# Engineering a nanobody against Drosophila twinfilin

The target was the ADF-H domain of twinfilin from *Drosophila melanogaster*.

Target sequence: EQLAKVFGKAKNGKFRVIKVSIENEQLSCGATAETKKDWERDYDKLIGPLLEKDVPCYILYRLDAKIPLGYSWLLISWTPDTASIRQKMVYASTKATLKTEFGSAYITEELHATTLDECTLEGYR

Starting nanobody, numbered sequentially along the chain: QLQLVESGGGLVQAGGSMRLSCAASRNIVFYTLGWHRQAPGKQRELVAKIRGGDADYADSVKGRFTISRDNTKNTVYLQMNSLKVEDTAVYYCAAATYGDDDDYWGQGTQVTVSS

Folding the sequences together gives this model.
């Protein structure tokens, strides 16, 4: 499914979390999950399965805090130290494009993580 | 989706030691892992739990049991020392996310402590 359609559905409440990867030098939707409970209870359960130990990705995660546009979102930049230098550079340089395509005003929180502990709810706090 | 498999149980004499293992099918970093037990005729009770580096124990096992985890092997352990006949039970591995609900359970392993 095209990334723009996934982002539109997410902003309308369809998805709690979006995994975004870079494939063939383009942003691609890698996975989605729907809301199950509140953002705190969904966090570890929905984010954990999406992270691959040695493979970078972005996670867009919907918080329940309201903003004029709808709900606020967390962007996690998952860049494990074991990823290749090229992957690290590509994900670092592409983050601005992702924020623009999703809508920078929706992203009120950011997290850069190199270890899985940083990506947990406790690590985020 | 997360699968938990216990091993290491069996028969041991009182005063002895035993280590239980629980292998998880995927990374365990995002979970609170724990051991529960159910003795004949009793309700299942929490024995120990661990999240990150923080472990908590039931009063009846403090100082005798140690829970630990190896995130690289997706495995959680229960080291049981100074075993008593009262420790006889089926031991279950469990995993929970935020909110303390135990979402996933293993099938259990029998521990029998003989006098």

All structures and outcomes described here were computed from predicted models of the binding interface, and none was measured.

## The binder loops facing the target's helices

The first variant, R51→Y in the binder's CDR2, had weaker predicted binding than its parent, the starting design. R51 had formed salt bridges with target D44 and E122, whereas the tyrosine variant could not be placed reliably. A neutral ring cannot pair charges with these carboxylates, which probably explained the loss.

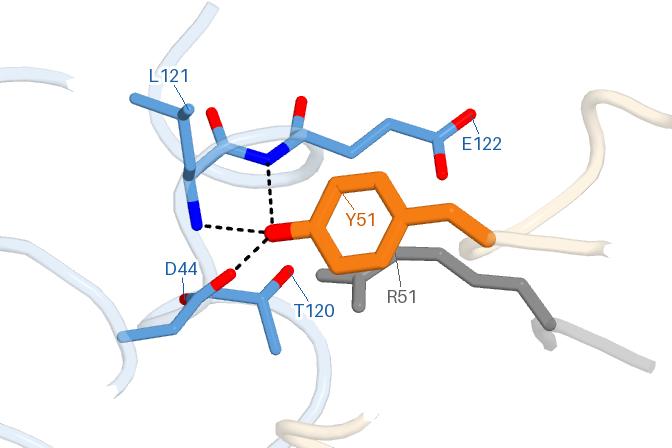
Binder R51→Y, with the old side chain in gray, the new one in orange, and target D44, T120, L121 and E122 in blue. Dashes in these pictures mark polar contacts in a single prediction; a bond that most other predictions lack is treated as absent in the text.

Combining R26→M and F30→K in CDR1 with R51→H also weakened predicted binding. In the parent, R26 grazed target P49, F30 lay against target D44, G48, L51, C119 and T120, and R51 supplied its salt bridges. The variant's position was uncertain. A charge in the largely nonpolar site of F30 and the removal of R51 were both plausible costs, but they could not be separated.

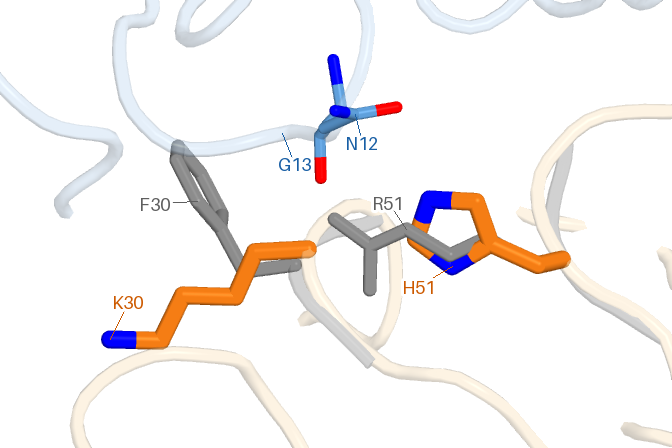
Binder F30→K and R51→H, with the parent superimposed on the new pose and target N12 and G13 drawn.

Predicted binding was weaker with Y98→R in CDR3. The tyrosine had rested on target E40, R41 and L121, and no dependable arrangement emerged for the arginine variant. In this parent, a flexible cation near target R41 may have been a poor substitute for a flat ring.

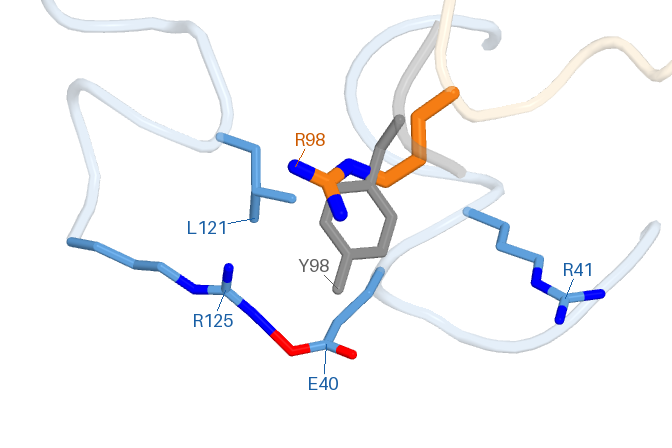
Binder Y98→R beside target E40, R41, L121 and R125.

The mutation D101→I left predicted binding about the same and was not kept. Binder D101 had formed a salt bridge with target K37, which isoleucine cannot do. That pairing therefore seemed dispensable, although the variant's pose was too uncertain to show whether anything replaced it.

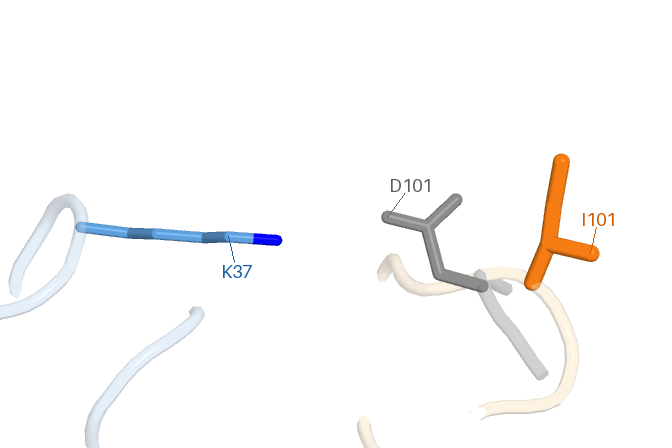
Binder D101→I with target K37.

With F30→I, predicted binding became weaker. The phenyl ring had spanned the target surface from D44, G48 and L51 to C119 and T120, and without it the model found no convincing placement. Isoleucine is also hydrophobic, so shape probably mattered: a flat ring can lie close against a helix at a glycine, whereas a shorter, branched side chain covers less of it.

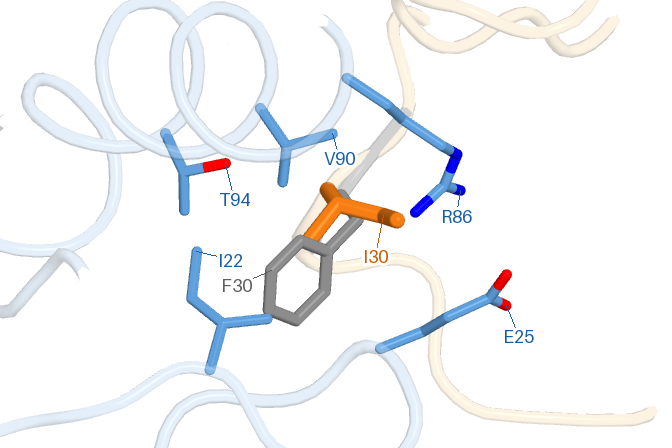
Binder F30→I, with the parent overlaid on the new pose and target I22, E25, R86, V90 and T94 drawn.

## CDR3 and the target helix around D44

A variant carrying D54→S, T97→V and Y98→R showed stronger predicted binding and became the parent. Binder D54 had sat near the like charge of target E122, while S54 made no persistent contact. T97 had touched target D44 and K45, and V97 packed against D44. R98 retained the tyrosine's contacts with target R41 and L121 but not E40, and the backbone of binder G99 gained a hydrogen bond to target K37.

Because Y98→R alone had been unfavorable, the gain presumably depended on one or both of its companions. Relief of charge repulsion at position 54 and a less polar side chain at 97 were both candidates, but neither was tested alone.

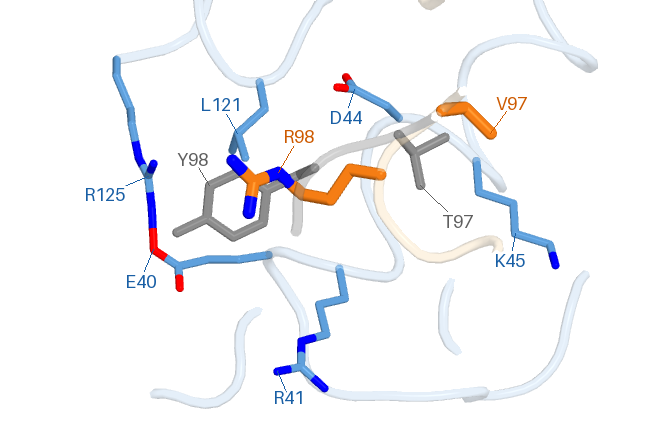
Binder Y98→R and T97→V among target E40, R41, D44, K45, L121 and R125.

Introducing A96→V made no appreciable difference to predicted binding, so alanine was retained. Neither side chain engaged the target consistently. Binder R98 acquired a salt bridge with target D44, a reminder that an added ion pair need not bring a net benefit.

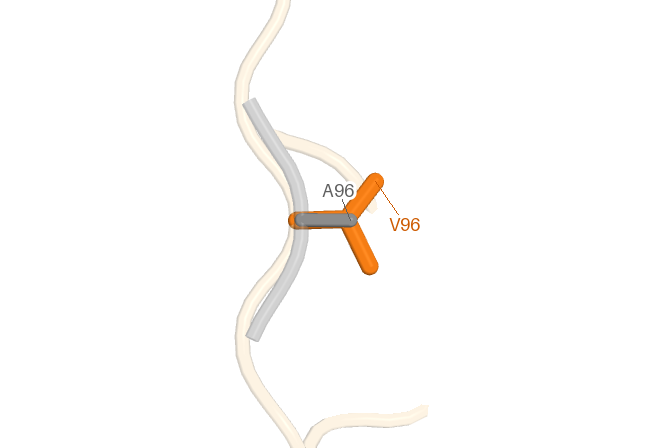
Binder A96→V, with no target residue near enough to be drawn.

Together, R51→Y, V97→F and R98→L made predicted binding far weaker. In the parent, R51 paired with target D44, V97 leaned on the same residue, and R98 lay against target R41 and L121. The variant had no trustworthy pose. R51→Y had already been harmful alone, and removing both arginines probably suited this acid-rich surface poorly, though the bulk of F97 may also have contributed.

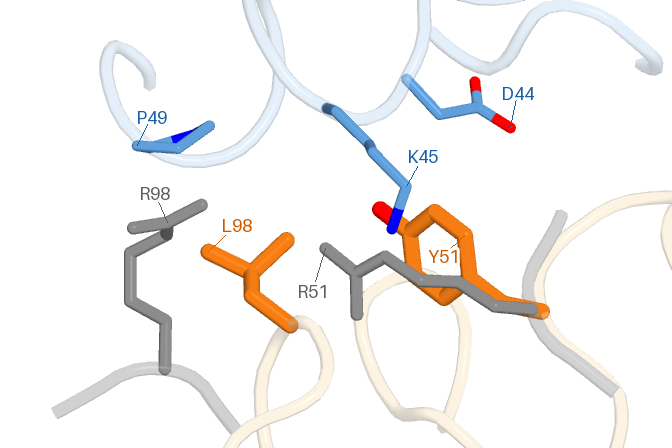
Binder R98→L and R51→Y, with the parent superimposed on the new pose and target D44, K45 and P49 drawn.

The combination of A96→T, V97→A and R98→Y gave weaker predicted binding than the parent. T96, like alanine, made no lasting contact, and A97 touched target K45 where valine had touched D44. Y98 recovered target E40 alongside R41 and L121. Restoring the ring's original contacts was thus insufficient, perhaps because alanine filled the neighboring space less well than valine.

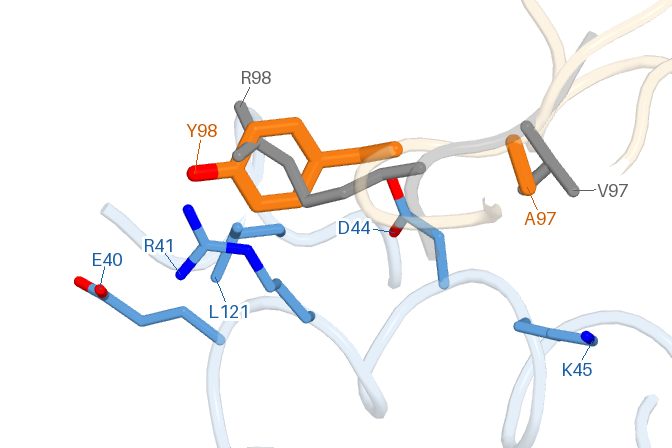
Binder R98→Y and V97→A with target E40, R41, D44, K45 and L121.

## CDR1 and the target loop from L51 to K53

The single mutation R26→L strengthened predicted binding and was carried forward. Arginine had only brushed target P49, whereas leucine packed against it, a suitable match between an aliphatic side chain and the nonpolar proline ring. Nearby, binder N27 gained hydrogen bonds to the target's L51 backbone and to K53, and binder V29 gained contact with target T120. These changes suggested that CDR1 had settled more closely onto the surface.

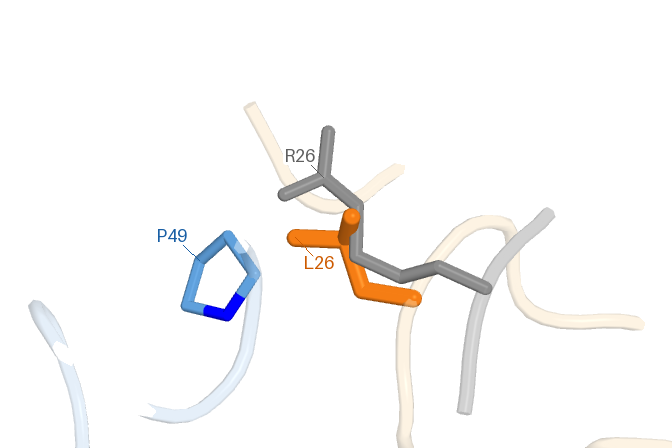
Binder R26→L next to target P49.

Predicted binding grew stronger with N27→W, and this variant became the parent. Asparagine had hydrogen-bonded to target K53 and to the backbone of G48 and L51, while touching L116. Tryptophan kept the L51 backbone bond and packed against K53 and L116, although binder N71 and N74 lost their hydrogen bonds to target K53. The indole offers both a hydrogen-bond donor and a broad nonpolar face, which apparently outweighed the polar contacts given up.

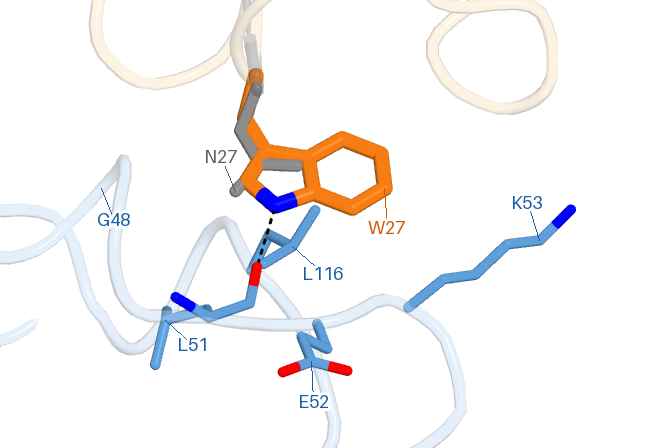
Binder N27→W with target G48, L51, E52, K53 and L116.

When W27→L, V29→Y and D101→Q were combined, predicted binding was much weaker. The parent had used W27 at the target's L51 loop, V29 against target L116, D117 and T120, and D101 in a salt bridge with target K37. The variant could not be positioned with confidence. Since removing D101 had earlier mattered little, loss of the indole or crowding by Y29 seemed the likelier cause.

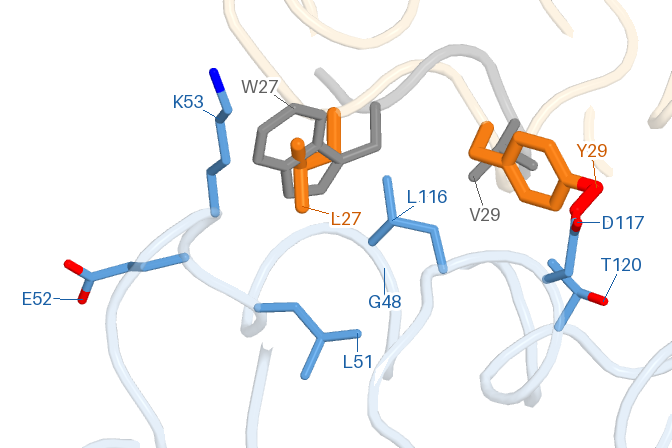
Binder W27→L and V29→Y with target G48, L51, E52, K53, L116, D117 and T120.

## The CDR3 and CDR1 sides of the interface

In CDR3, V97→Y weakened predicted binding sharply. Tyrosine contacted target D44 and K45 just as valine did in this parent, but the surrounding contacts changed. Binder R98 no longer packed against target R41, G99 lost its backbone bond to target K37, and D100 lost its packing against target K45. New contacts from binder R98 to target D44 and E122, and from binder N71 to target D117, did not compensate. The larger side chain probably displaced the loop.

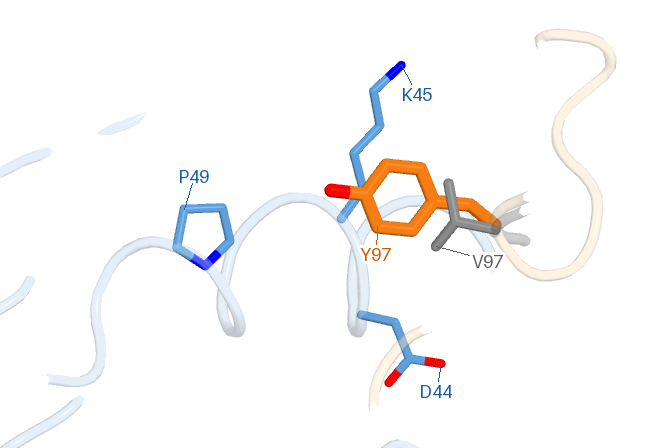
Binder V97→Y beside target D44, K45 and P49.

Far weaker predicted binding followed W27→E. Glutamate still touched target K53 and L116 and added a salt bridge with K53, but it could not donate the hydrogen bond to the target's L51 backbone. Elsewhere, binder N71 and T72 gained backbone bonds to target K53, binder R98 paired with target D44, and binder D100 stopped packing against target K45. Exposed polar contacts compete with water, so the new ones were probably worth less than the indole's packing and backbone bond.

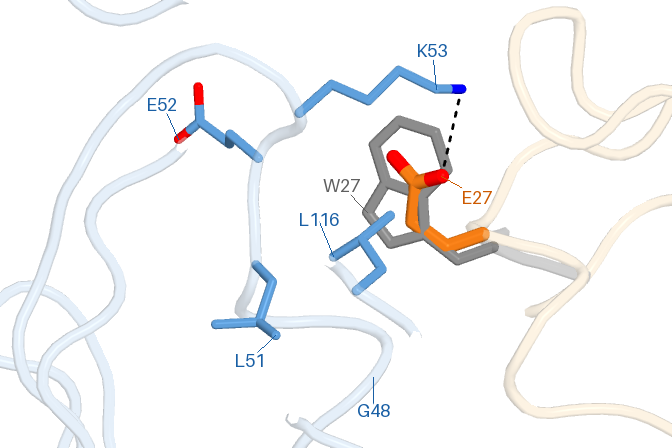
Binder W27→E with target G48, L51, E52, K53 and L116.

The variant bearing W27→Y, F30→Q and Y104→R was predicted to bind much more weakly, and its placement was unresolved. Binder Y104 had only skimmed target K45, whereas W27 had engaged the target's L51 loop and F30 had covered the patch around target G48. The CDR1 mutations were therefore the more likely causes, in keeping with the earlier single substitutions at those positions.

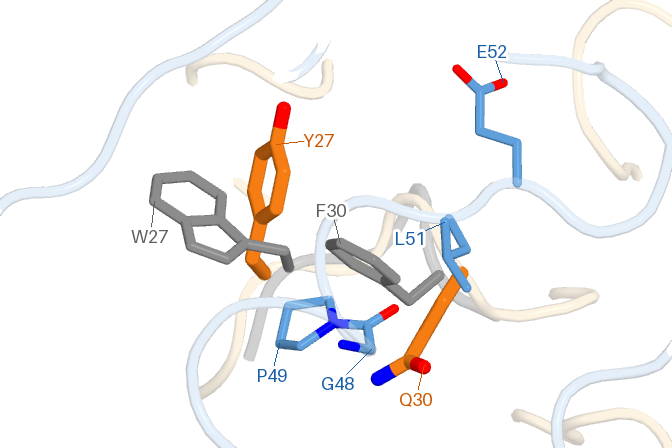
Binder F30→Q and W27→Y, with the parent overlaid on the new pose and target G48, P49, L51 and E52 drawn.

With V97→W, predicted binding was weaker than in the parent. Tryptophan preserved the contacts with target D44 and K45, but binder R98 again left target R41, G99 lost its bond to target K37, and V29 left target D117. In exchange, binder F30 reached target L116, while R98 and D100 formed salt bridges with target E122 and K37, respectively. Both aromatics tested singly at position 97 thus appeared to disturb CDR3, although the contacts did not clearly explain why the larger one cost less.

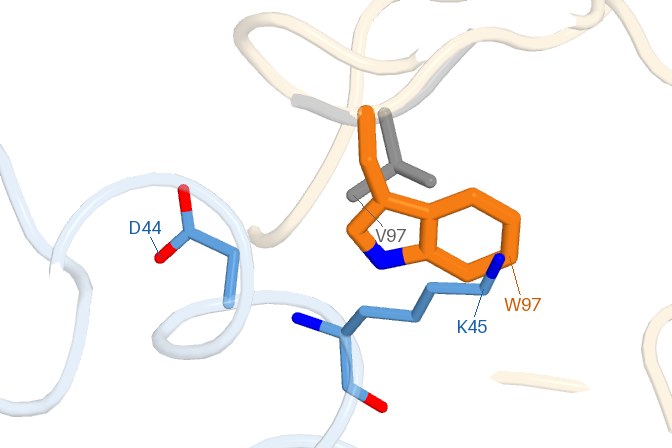
Binder V97→W against target D44 and K45.

The mutation D100→Y led to weaker predicted binding. Aspartate had packed against target K45 and formed a salt bridge with it. Tyrosine spread over target K37, R41 and K45 and hydrogen-bonded to D42. Binder R98 gained a salt bridge with target E122 but lost target R41, while binder V97 and V29 lost target D44 and D117, respectively. The ring's wider reach seemingly did not repay the lost charge pair and the disturbed packing.

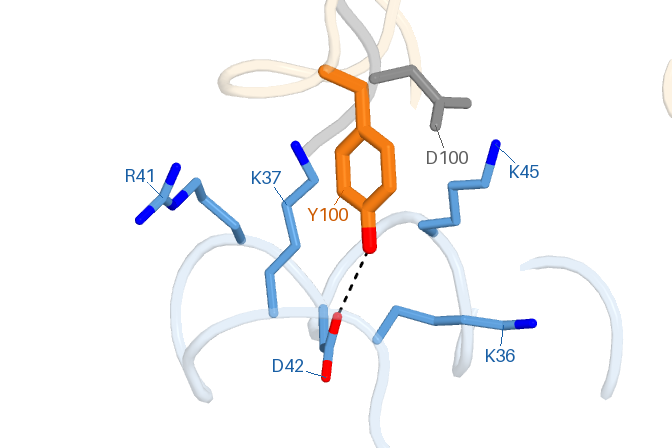
Binder D100→Y among target K36, K37, R41, D42 and K45.

Making W27→N, V97→F and R98→L together left predicted binding far weaker, with no reliable model of the complex. The parent's W27 had lain on target K53 and L116, V97 on target D44 and K45, and R98 on target R41 and L121. Reversing the favorable mutation at 27 and placing a ring at 97 were both likely liabilities, while the share due to L98 remained unknown.

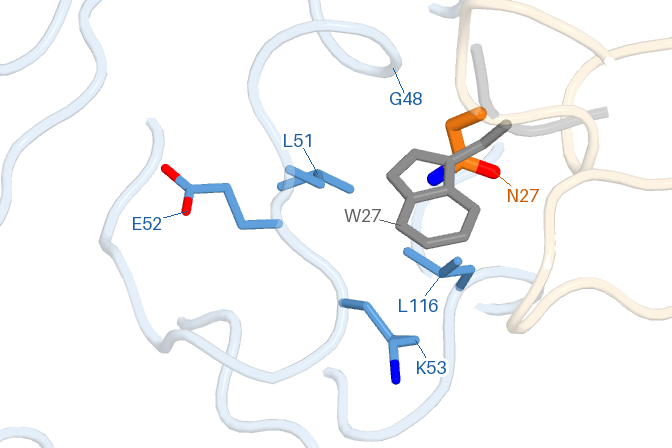
Binder W27→N with target G48, L51, E52, K53 and L116.

Predicted binding weakened with W27→V. Valine touched target G48 and L116 but lacked the indole's bond to the L51 backbone and its packing against K53. Binder F30 gained target I47, while binder V29, V97 and D101 lost contacts with target D117, K45 and K37, respectively. A small nonpolar residue was tolerated better than glutamate, yet it seemed to do only part of tryptophan's job.

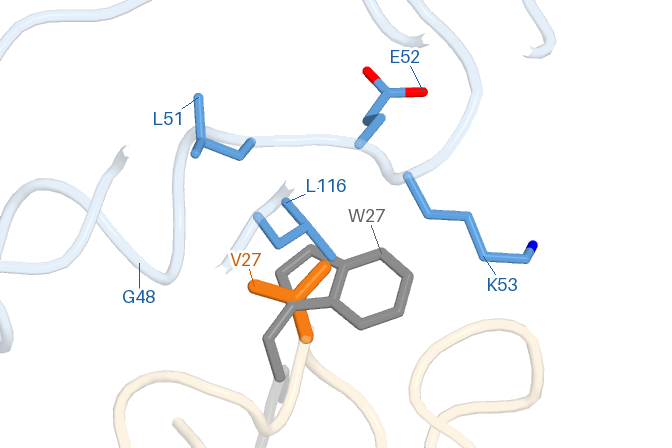
Binder W27→V with target G48, L51, E52, K53 and L116.

## The interface as a whole

The best design carried R26→L, N27→W, D54→S, T97→V and Y98→R. Its predicted binding was far stronger than that of the starting nanobody, and its interface was modelled with moderate confidence.

Final sequence: QLQLVESGGGLVQAGGSMRLSCAASLWIVFYTLGWHRQAPGKQRELVAKIRGGSADYADSVKGRFTISRDNTKNTVYLQMNSLKVEDTAVYYCAAAVRGDDDDYWGQGTQVTVSS

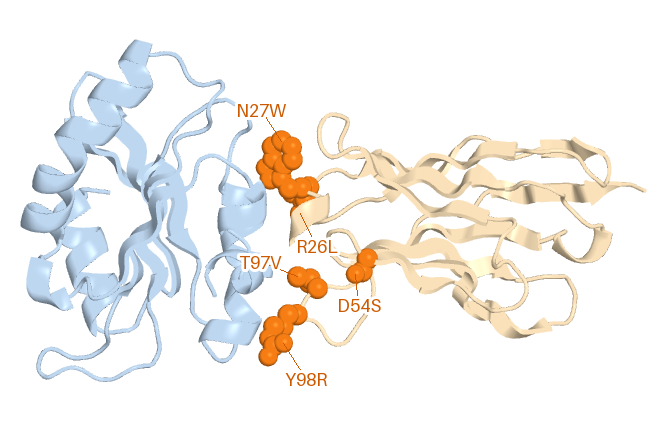
The final complex, with the target in pale blue, the binder in pale orange, and side chains that differ from the start as orange spheres.

In CDR1, the predictions favored a nonpolar face: leucine at 26 against target P49, tryptophan at 27 bonding to the target's L51 backbone while covering K53 and L116, and phenylalanine at 30 over the patch around target G48. Valine at 29, never varied alone, added packing against target L116, D117 and T120.

In CDR2, they favored arginine at 51, paired with target D44. A neutral serine at 54 was favored as part of a set with two CDR3 residues, a compact valine at 97 against target D44 and K45 and an arginine at 98 against target R41 and L121. Further along CDR3, the backbone of G99 bonded to target K37, and aspartate at 100, paired with target K45, was preferred to tyrosine. Single mutations at binder positions 96 and 101 mattered little.

The predictions argued against aromatic residues at 97, smaller or acidic replacements for W27, and removal of F30 or R51. Extra salt bridges generally did not rescue predicted binding when they came at the expense of established packing or backbone hydrogen bonds.